Engineer: The site on this anti-anti-sigma factor from an unclassified Leptospira mixes greasy helical side chains with polar and charged groups. How does a nanobody cover the former without stranding the latter?

Target: MLVEFIQENDHLLISIMDDIMMDNSREFYIEFERIFVDERVSVKTLSLNFGEVRFMDSSGIGAIIKCTNKVKEEGINIIVFNLNKTLYSVFRLSGLQNILETLELDTFRERFPEFKPYLSKYND

Starting nanobody: QVQLVESGGGLAKPGGSLRLSCVATGTDVSTSFVGWYRQAPGKDRELVAEILTDETINYADSVKGRFTISRDDAKNAVYLQMSDLKSEDTAVYYCNIIVFKVGGGKVDEDDYWGQGTRVTVSS

Structure prediction before any mutation:
Amino acid sequence: MLVEFIQENDHLLISIMDDIMMDNSREFYIEFERIFVDERVSVKTLSLNFGEVRFMDSSGIGAIIKCTNKVKEEGINIIVFNLNKTLYSVFRLSGLQNILETLELDTFRERFPEFKPYLSKYND
Amino acid sequence: QVQLVESGGGLAKPGGSLRLSCVATGTDVSTSFVGWYRQAPGKDRELVAEILTDETINYADSVKGRFTISRDDAKNAVYLQMSDLKSEDTAVYYCNIIVFKVGGGKVDEDDYWGQGTRVTVSS
């Protein structure tokens, strides 16, 4: 499984568990879509955790754009957090910050304390 | 209108070198994803090398250490320096540029492709 998920109230957290590259970007999108279709009725906010993602190629970025567009078509807020410096730069320079909110890990944990138990692996 | 013109392909012997060039008009390579793909007869098109908007460079495993991608912003051009060529490098090579367009609450990707330049590696 390339993704794991947990829902608290009307907020769906999806954690990406590996790099998203040409060889797995289609599988990633399929797994994301299955979760999203099943859960979207009760969801007002969707957050993507990139804490395990070190690299993405152009195919991976394309898959994230497709996911983001699909979420926004349903009127659901989308948040991205835990990006490394390289991925943050690619997101900003590719214009993704115009359609999604990007948060640092600490800001995310303060704003959504209900997810702290699921993010303890990133404590340091 | 975006146009991409590739050049530099041809015939090489194993162990040889070629330099591919791609000159773009109608868009700015420095604000796009730029890359080289290749397609051998009977096979799917595959990524060879790319430069992302933050200048991160990715290579296919099969070409790491042998090929180098670069970009010249003043000439609006993308290059692929190919060294230690092997018979499995035989393919048509395509320049690719991905332009991001933001609007209407969406980000769209516009893909542009050159016509391709042939590379043949044979003894």

Analyst: That depends on each side chain's size, polarity and placement. All structures and outcomes here are computed, not measured. Numbering runs sequentially along each chain, without an antibody scheme.

Engineer: Rate T56V+F100L+K106T as positive, negative or null for affinity.

Analyst: Positive, as predicted, so this becomes the working design. In CDR2, Val56 swaps a hydroxyl for a methyl, keeping target Thr86 and adding Val90, a plausible hydrophobic match. In CDR3, Leu100 keeps target Ile65 but gives up Ser94, while Thr106 still meets Asn69. No single replacement can claim the gain.

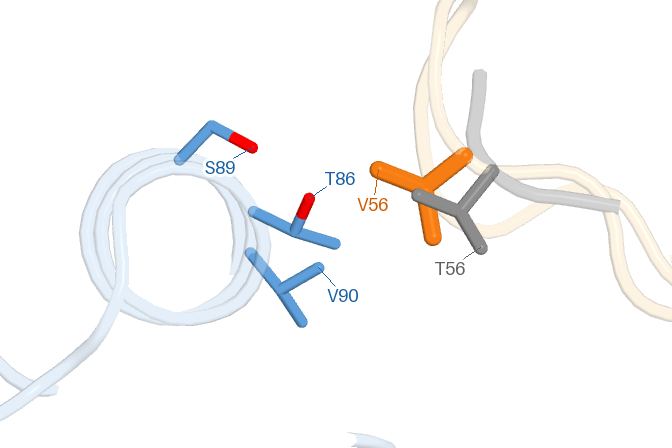
T56V beside target Thr86, Ser89 and Val90, with the old side chain gray, the new one orange and target residues blue. Each close-up shows one of several predicted models, with close polar atoms joined by dashes; the description keeps to bonds found in a majority of the models.

Engineer: Your verdict on L52F+N58R: help, hindrance or neither?

Analyst: A predicted hindrance. CDR2's Phe52 keeps target Val90 but trades Ser58 for Leu93 and Ser94. Arg58 forms salt bridges with target Asp23 and Asp57, but Asn58's hydrogen bond to the Met56 backbone goes. Framework Tyr37 also loses its grip, so the bulkier pair may shift the fit.

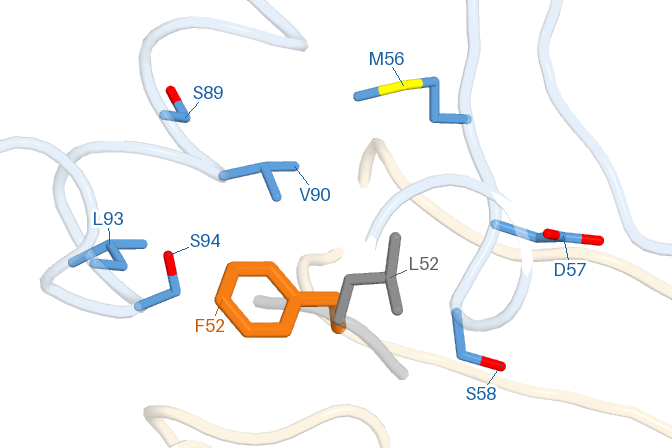
L52F near target Ser58, Val90, Leu93 and Ser94.

Engineer: Does G105N+T106D reduce binding?

Analyst: No, predicted binding increases, and both carry forward. In CDR3, Asn105 rests against target Lys72, which glycine only grazes. Asp106 has less contact with target Asn69 than threonine does. Polar groups may suit this lysine-bearing edge, though the contributions aren't separated.

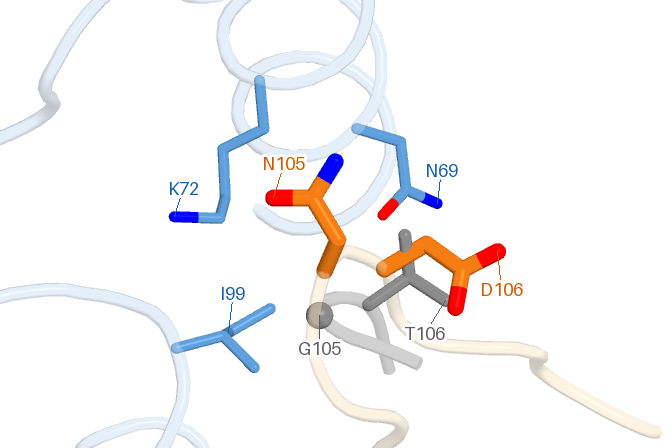
G105N+T106D near target Asn69, Lys72 and Ile99.

Engineer: Give me a call on L52A+T53Y+D106F: keep, cut or indifferent?

Analyst: Cut; predicted binding worsens greatly, with no reliable bound arrangement. In the working design, Leu52 covers target Ser58, Ile61 and Val90, Thr53 meets Val90 and Leu93, and Asp106 is peripheral. Alanine may leave a gap that the added rings cannot fill.

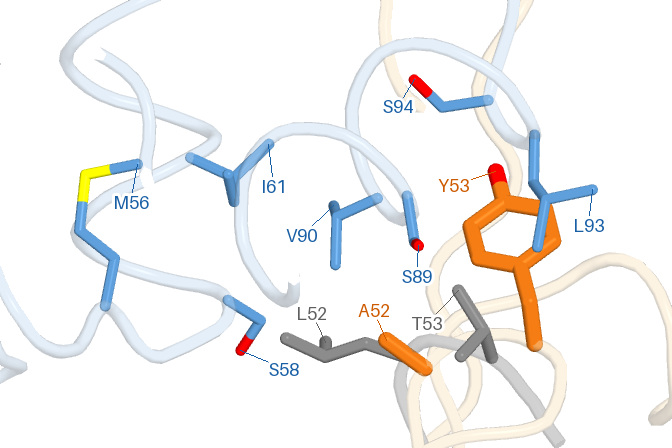
L52A+T53Y near target Ser58, Ile61, Val90 and Leu93.

Engineer: How does L100D+N105S rate?

Analyst: Strongly negative in the prediction, and the docking is uncertain. Aspartate replaces the leucine against target Ile65, and burying a charge there would probably be costly. Serine also shortens the side chain that reaches target Lys72.

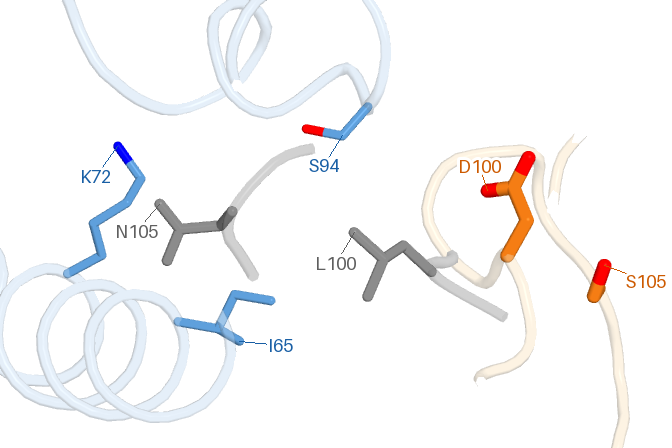
L100D+N105S overlaid on the earlier design's pose, near target Ile65, Lys72 and Ser94.

Engineer: Is F33Y+L100R+G104A a help or a hindrance?

Analyst: A large predicted hindrance, leaving no trustworthy placement. CDR1's Phe33 normally meets target Ile61 and Ser94, and Gly104 just brushes Ile99. A charge beside target Ile65 is again suspect, but the added hydroxyl or methyl could also interfere.

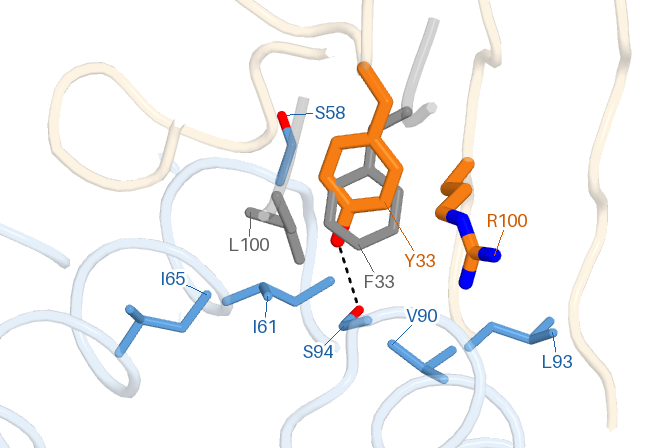
F33Y+L100R near target Ile61, Ile65 and Ser94.

Engineer: Does L52G+T53L weaken binding?

Analyst: Yes, sharply in the prediction, and no dependable complex emerges. Glycine removes the side chain covering target Ile61 and Val90. A leucine in place of Thr53, beside target Leu93, apparently cannot compensate.

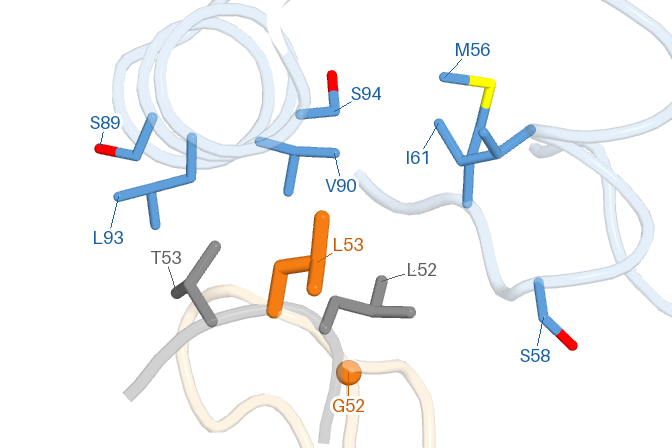
L52G+T53L near target Ile61, Val90 and Leu93.

Engineer: Keep or cut L52Y+V102Y+G103Y?

Analyst: Cut; expected binding falls steeply. Tyr52 leaves target Ser58, Ile61 and Val90 and hydrogen-bonds to the Leu93 and Ser94 backbone. CDR3's Tyr102 retains target Gly95 and Ile99 and adds backbone bonds, while Tyr103 finds no lasting partner. Binder Phe33, Thr53 and Val56 all lose contacts, suggesting the new bonds come at the expense of packing.

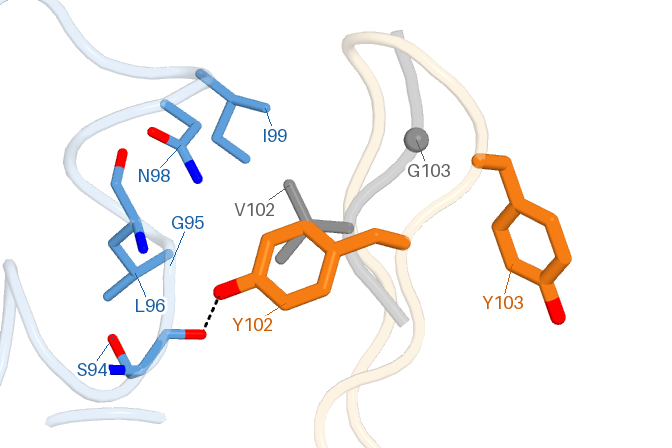
V102Y+G103Y near target Ser94, Gly95, Leu96 and Ile99.

Engineer: Rate T31I for affinity.

Analyst: Negative, by prediction. Neither side chain at this CDR1 position touches the target consistently. Binder Asn105 loses target Lys72, but the contacts don't explain how.

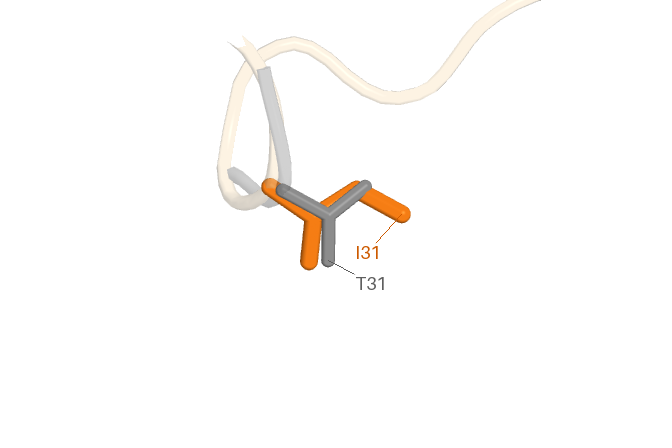
T31I, with no target residue close enough to draw.

Engineer: Your verdict on E55D?

Analyst: A predicted help, and it joins the working design. This CDR2 side chain shortens and keeps its charge. Neither version has a steady target partner, so contacts don't account for the gain.

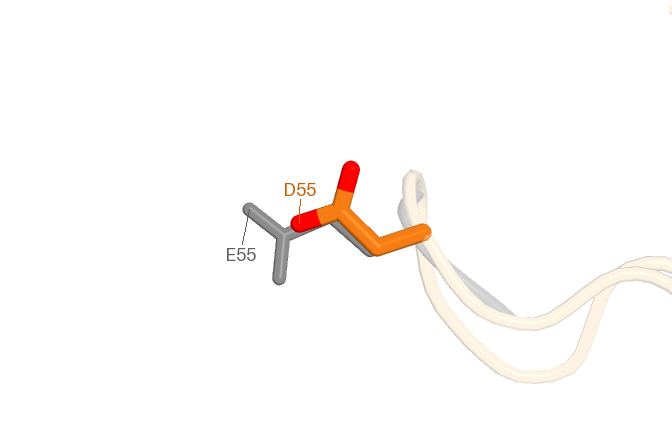
E55D, with no target residue near enough to show.

Engineer: Does L52T+L100V+D106K reduce binding?

Analyst: Yes, modelled binding drops greatly, with no convincing docking. Both leucines give way to shorter, beta-branched residues that may fall short of target Ile61, Val90 and Ile65. Lys106 also reverses a charge near target Asn69, although the starting nanobody carries lysine there too.

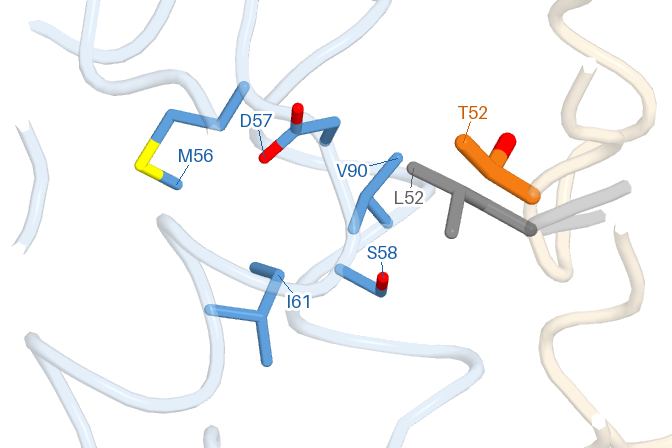
L52T near target Asp57, Ser58, Ile61 and Val90.

Engineer: Your call on F33W+V56A?

Analyst: Cut; predicted binding is far weaker and the placement unresolved. Tryptophan may crowd the space Phe33 fills among target Ile61, Val90 and Ser94. Alanine trims the side chain covering target Thr86 and Val90.

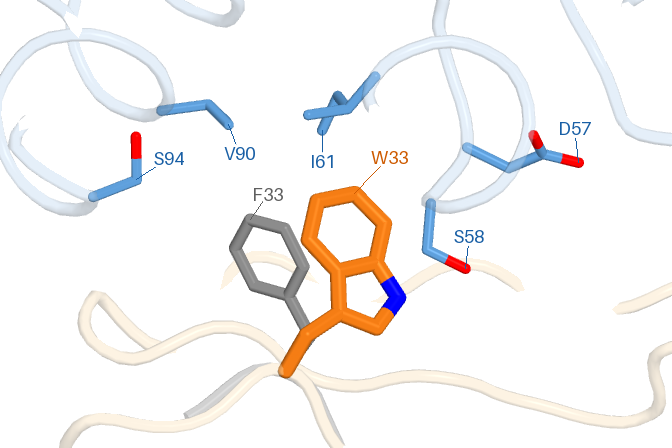
F33W overlaid on the earlier design's pose, near target Ile61, Val90 and Ser94.

Engineer: Positive, negative or null for N58D+V102A?

Analyst: Strongly negative, as computed. Asp58 loses the hydrogen bond to the target's Met56 backbone and sits against Phe55; unlike asparagine, its side chain cannot donate such a bond. Ala102 loses target Gly95 and only skims Ile99. Either loss could matter.

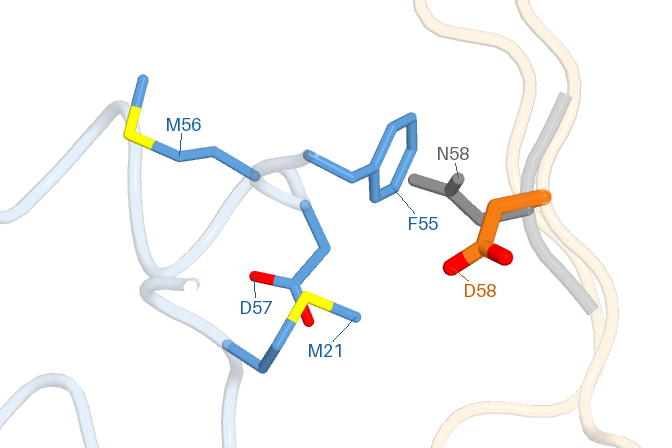
N58D near target Phe55, Met56 and Asp57.

Engineer: Does G104L+N105I+E109R help or hinder?

Analyst: Neither, really, in the prediction, so the working design stands. CDR3's Arg109 bonds to the target's Ser58 backbone and lies against Gly62 and Ile65, which glutamate hardly reaches. Leu104 and Ile105 only brush target Lys72 and Ile99, giving up Asn105's firmer contact. Gains and losses may cancel.

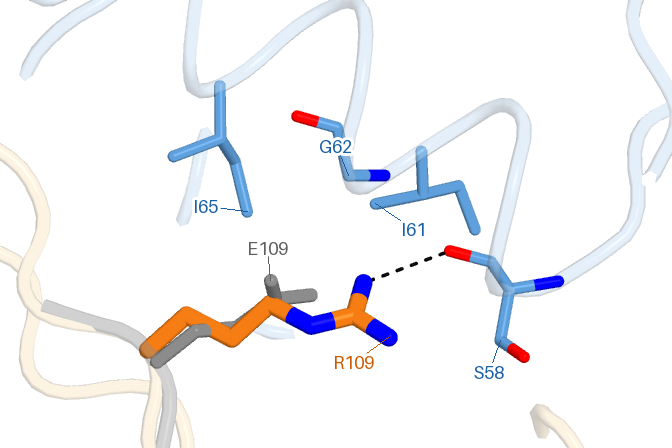
E109R near target Ser58, Gly62 and Ile65.

Engineer: Does T31I+L100F+N105K lower affinity?

Analyst: Yes, predicted affinity falls. Phe100 adds target Leu93 and Ser94 to Ile65, but Lys105 has little contact with target Lys72, possibly through repulsion. Ile31 just grazes target Leu93 and is already unfavorable alone, so the ring can't be singled out.

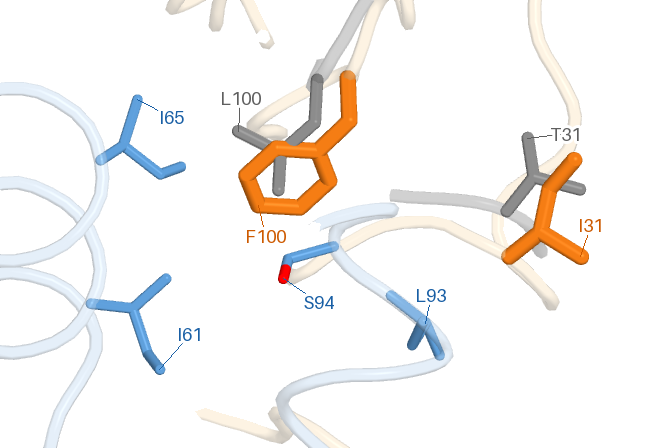
T31I+L100F near target Ile65, Leu93 and Ser94.

Engineer: Keep or cut F33M+I98M?

Analyst: Cut; computed binding worsens. Met33 keeps target Ile61 and gains Ser58 but loses Val90 and Ser94. CDR3's Met98 reaches target Ser58 and Ile61, where isoleucine contributes little, while binder Val102 loses Ile99. Flexible chains may substitute poorly for a flat ring.

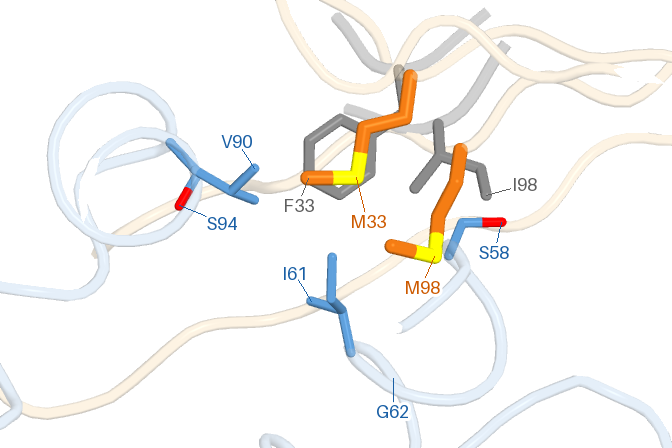
F33M+I98M near target Ser58, Ile61, Val90 and Ser94.

Engineer: Rate G103T+V107N.

Analyst: Strongly negative by prediction, with no credible bound position. CDR3's Val107 normally nestles among target Ile65, Leu96 and Ile99, its backbone bonded to Asn69. A polar amide probably suits that pocket badly, and replacing Gly103, which skims target Ile99, may strain the loop.

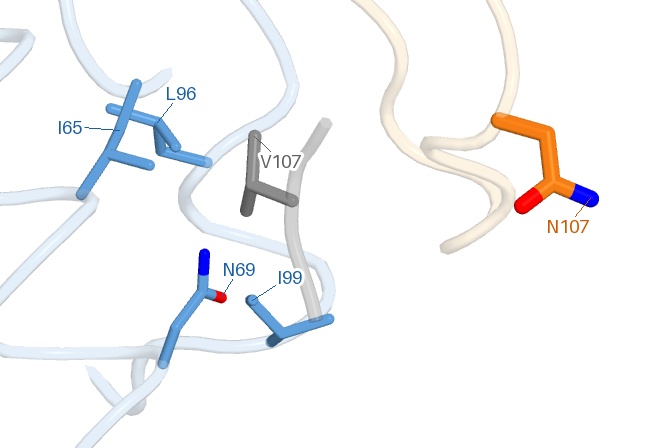
V107N overlaid on the earlier design's pose, near target Ile65, Asn69, Leu96 and Ile99.

Engineer: And your verdict on G103L?

Analyst: A large predicted hindrance. Leucine makes no steady target contact, and neighboring Val102 loses target Gly95. Since the tyrosine and threonine candidates also fare badly, the loop may need a backbone shape that glycine adopts most easily.

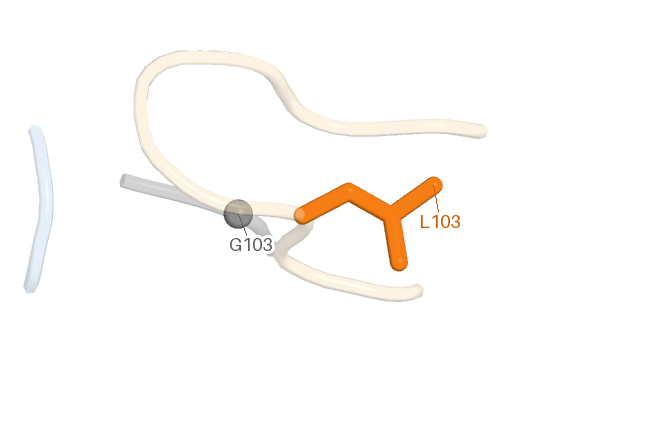
G103L, with no target residue close enough to appear.

Engineer: Which design comes out best?

Analyst: The one carrying E55D+T56V+F100L+G105N+K106D. Its predicted binding is far better than the start's, with a confidently modelled interface.

Final nanobody: QVQLVESGGGLAKPGGSLRLSCVATGTDVSTSFVGWYRQAPGKDRELVAEILTDDVINYADSVKGRFTISRDDAKNAVYLQMSDLKSEDTAVYYCNIIVLKVGGNDVDEDDYWGQGTRVTVSS

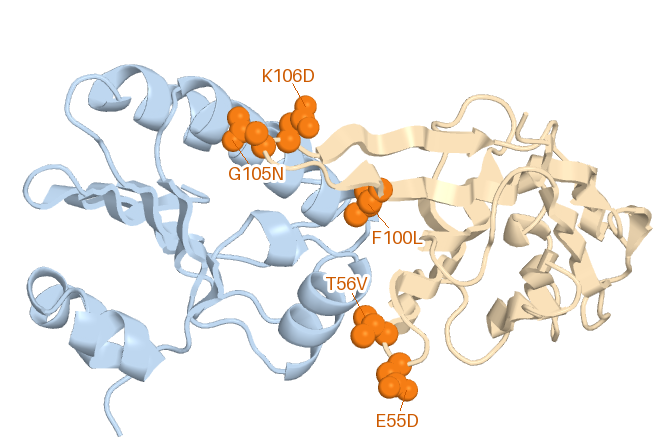
The whole final complex, with the target pale blue, the binder pale orange and side chains differing from the start as orange spheres.

Engineer: What does this target want from a binder?

Analyst: The predictions favor closely fitted hydrophobic side chains: binder Phe33 and Leu52 over target Ile61 and Val90, Val56 beside Thr86 and Val90, Leu100 against Ile65, and Val102 and Val107 around Ile99. Polar support comes from binder Glu50 bonding to target Ser58, Asn58 to the Met56 backbone, Val107's backbone to Asn69, and Asn105 resting on Lys72.

They also favor keeping Thr31, Thr53, Asp55 and Gly103 in the binder. They disfavor resizing Phe33 or Leu52, charge at 100 and polarity at 107, though those lessons rest on combined replacements. Extra hydrogen bonds or salt bridges don't appear to repay disturbed packing.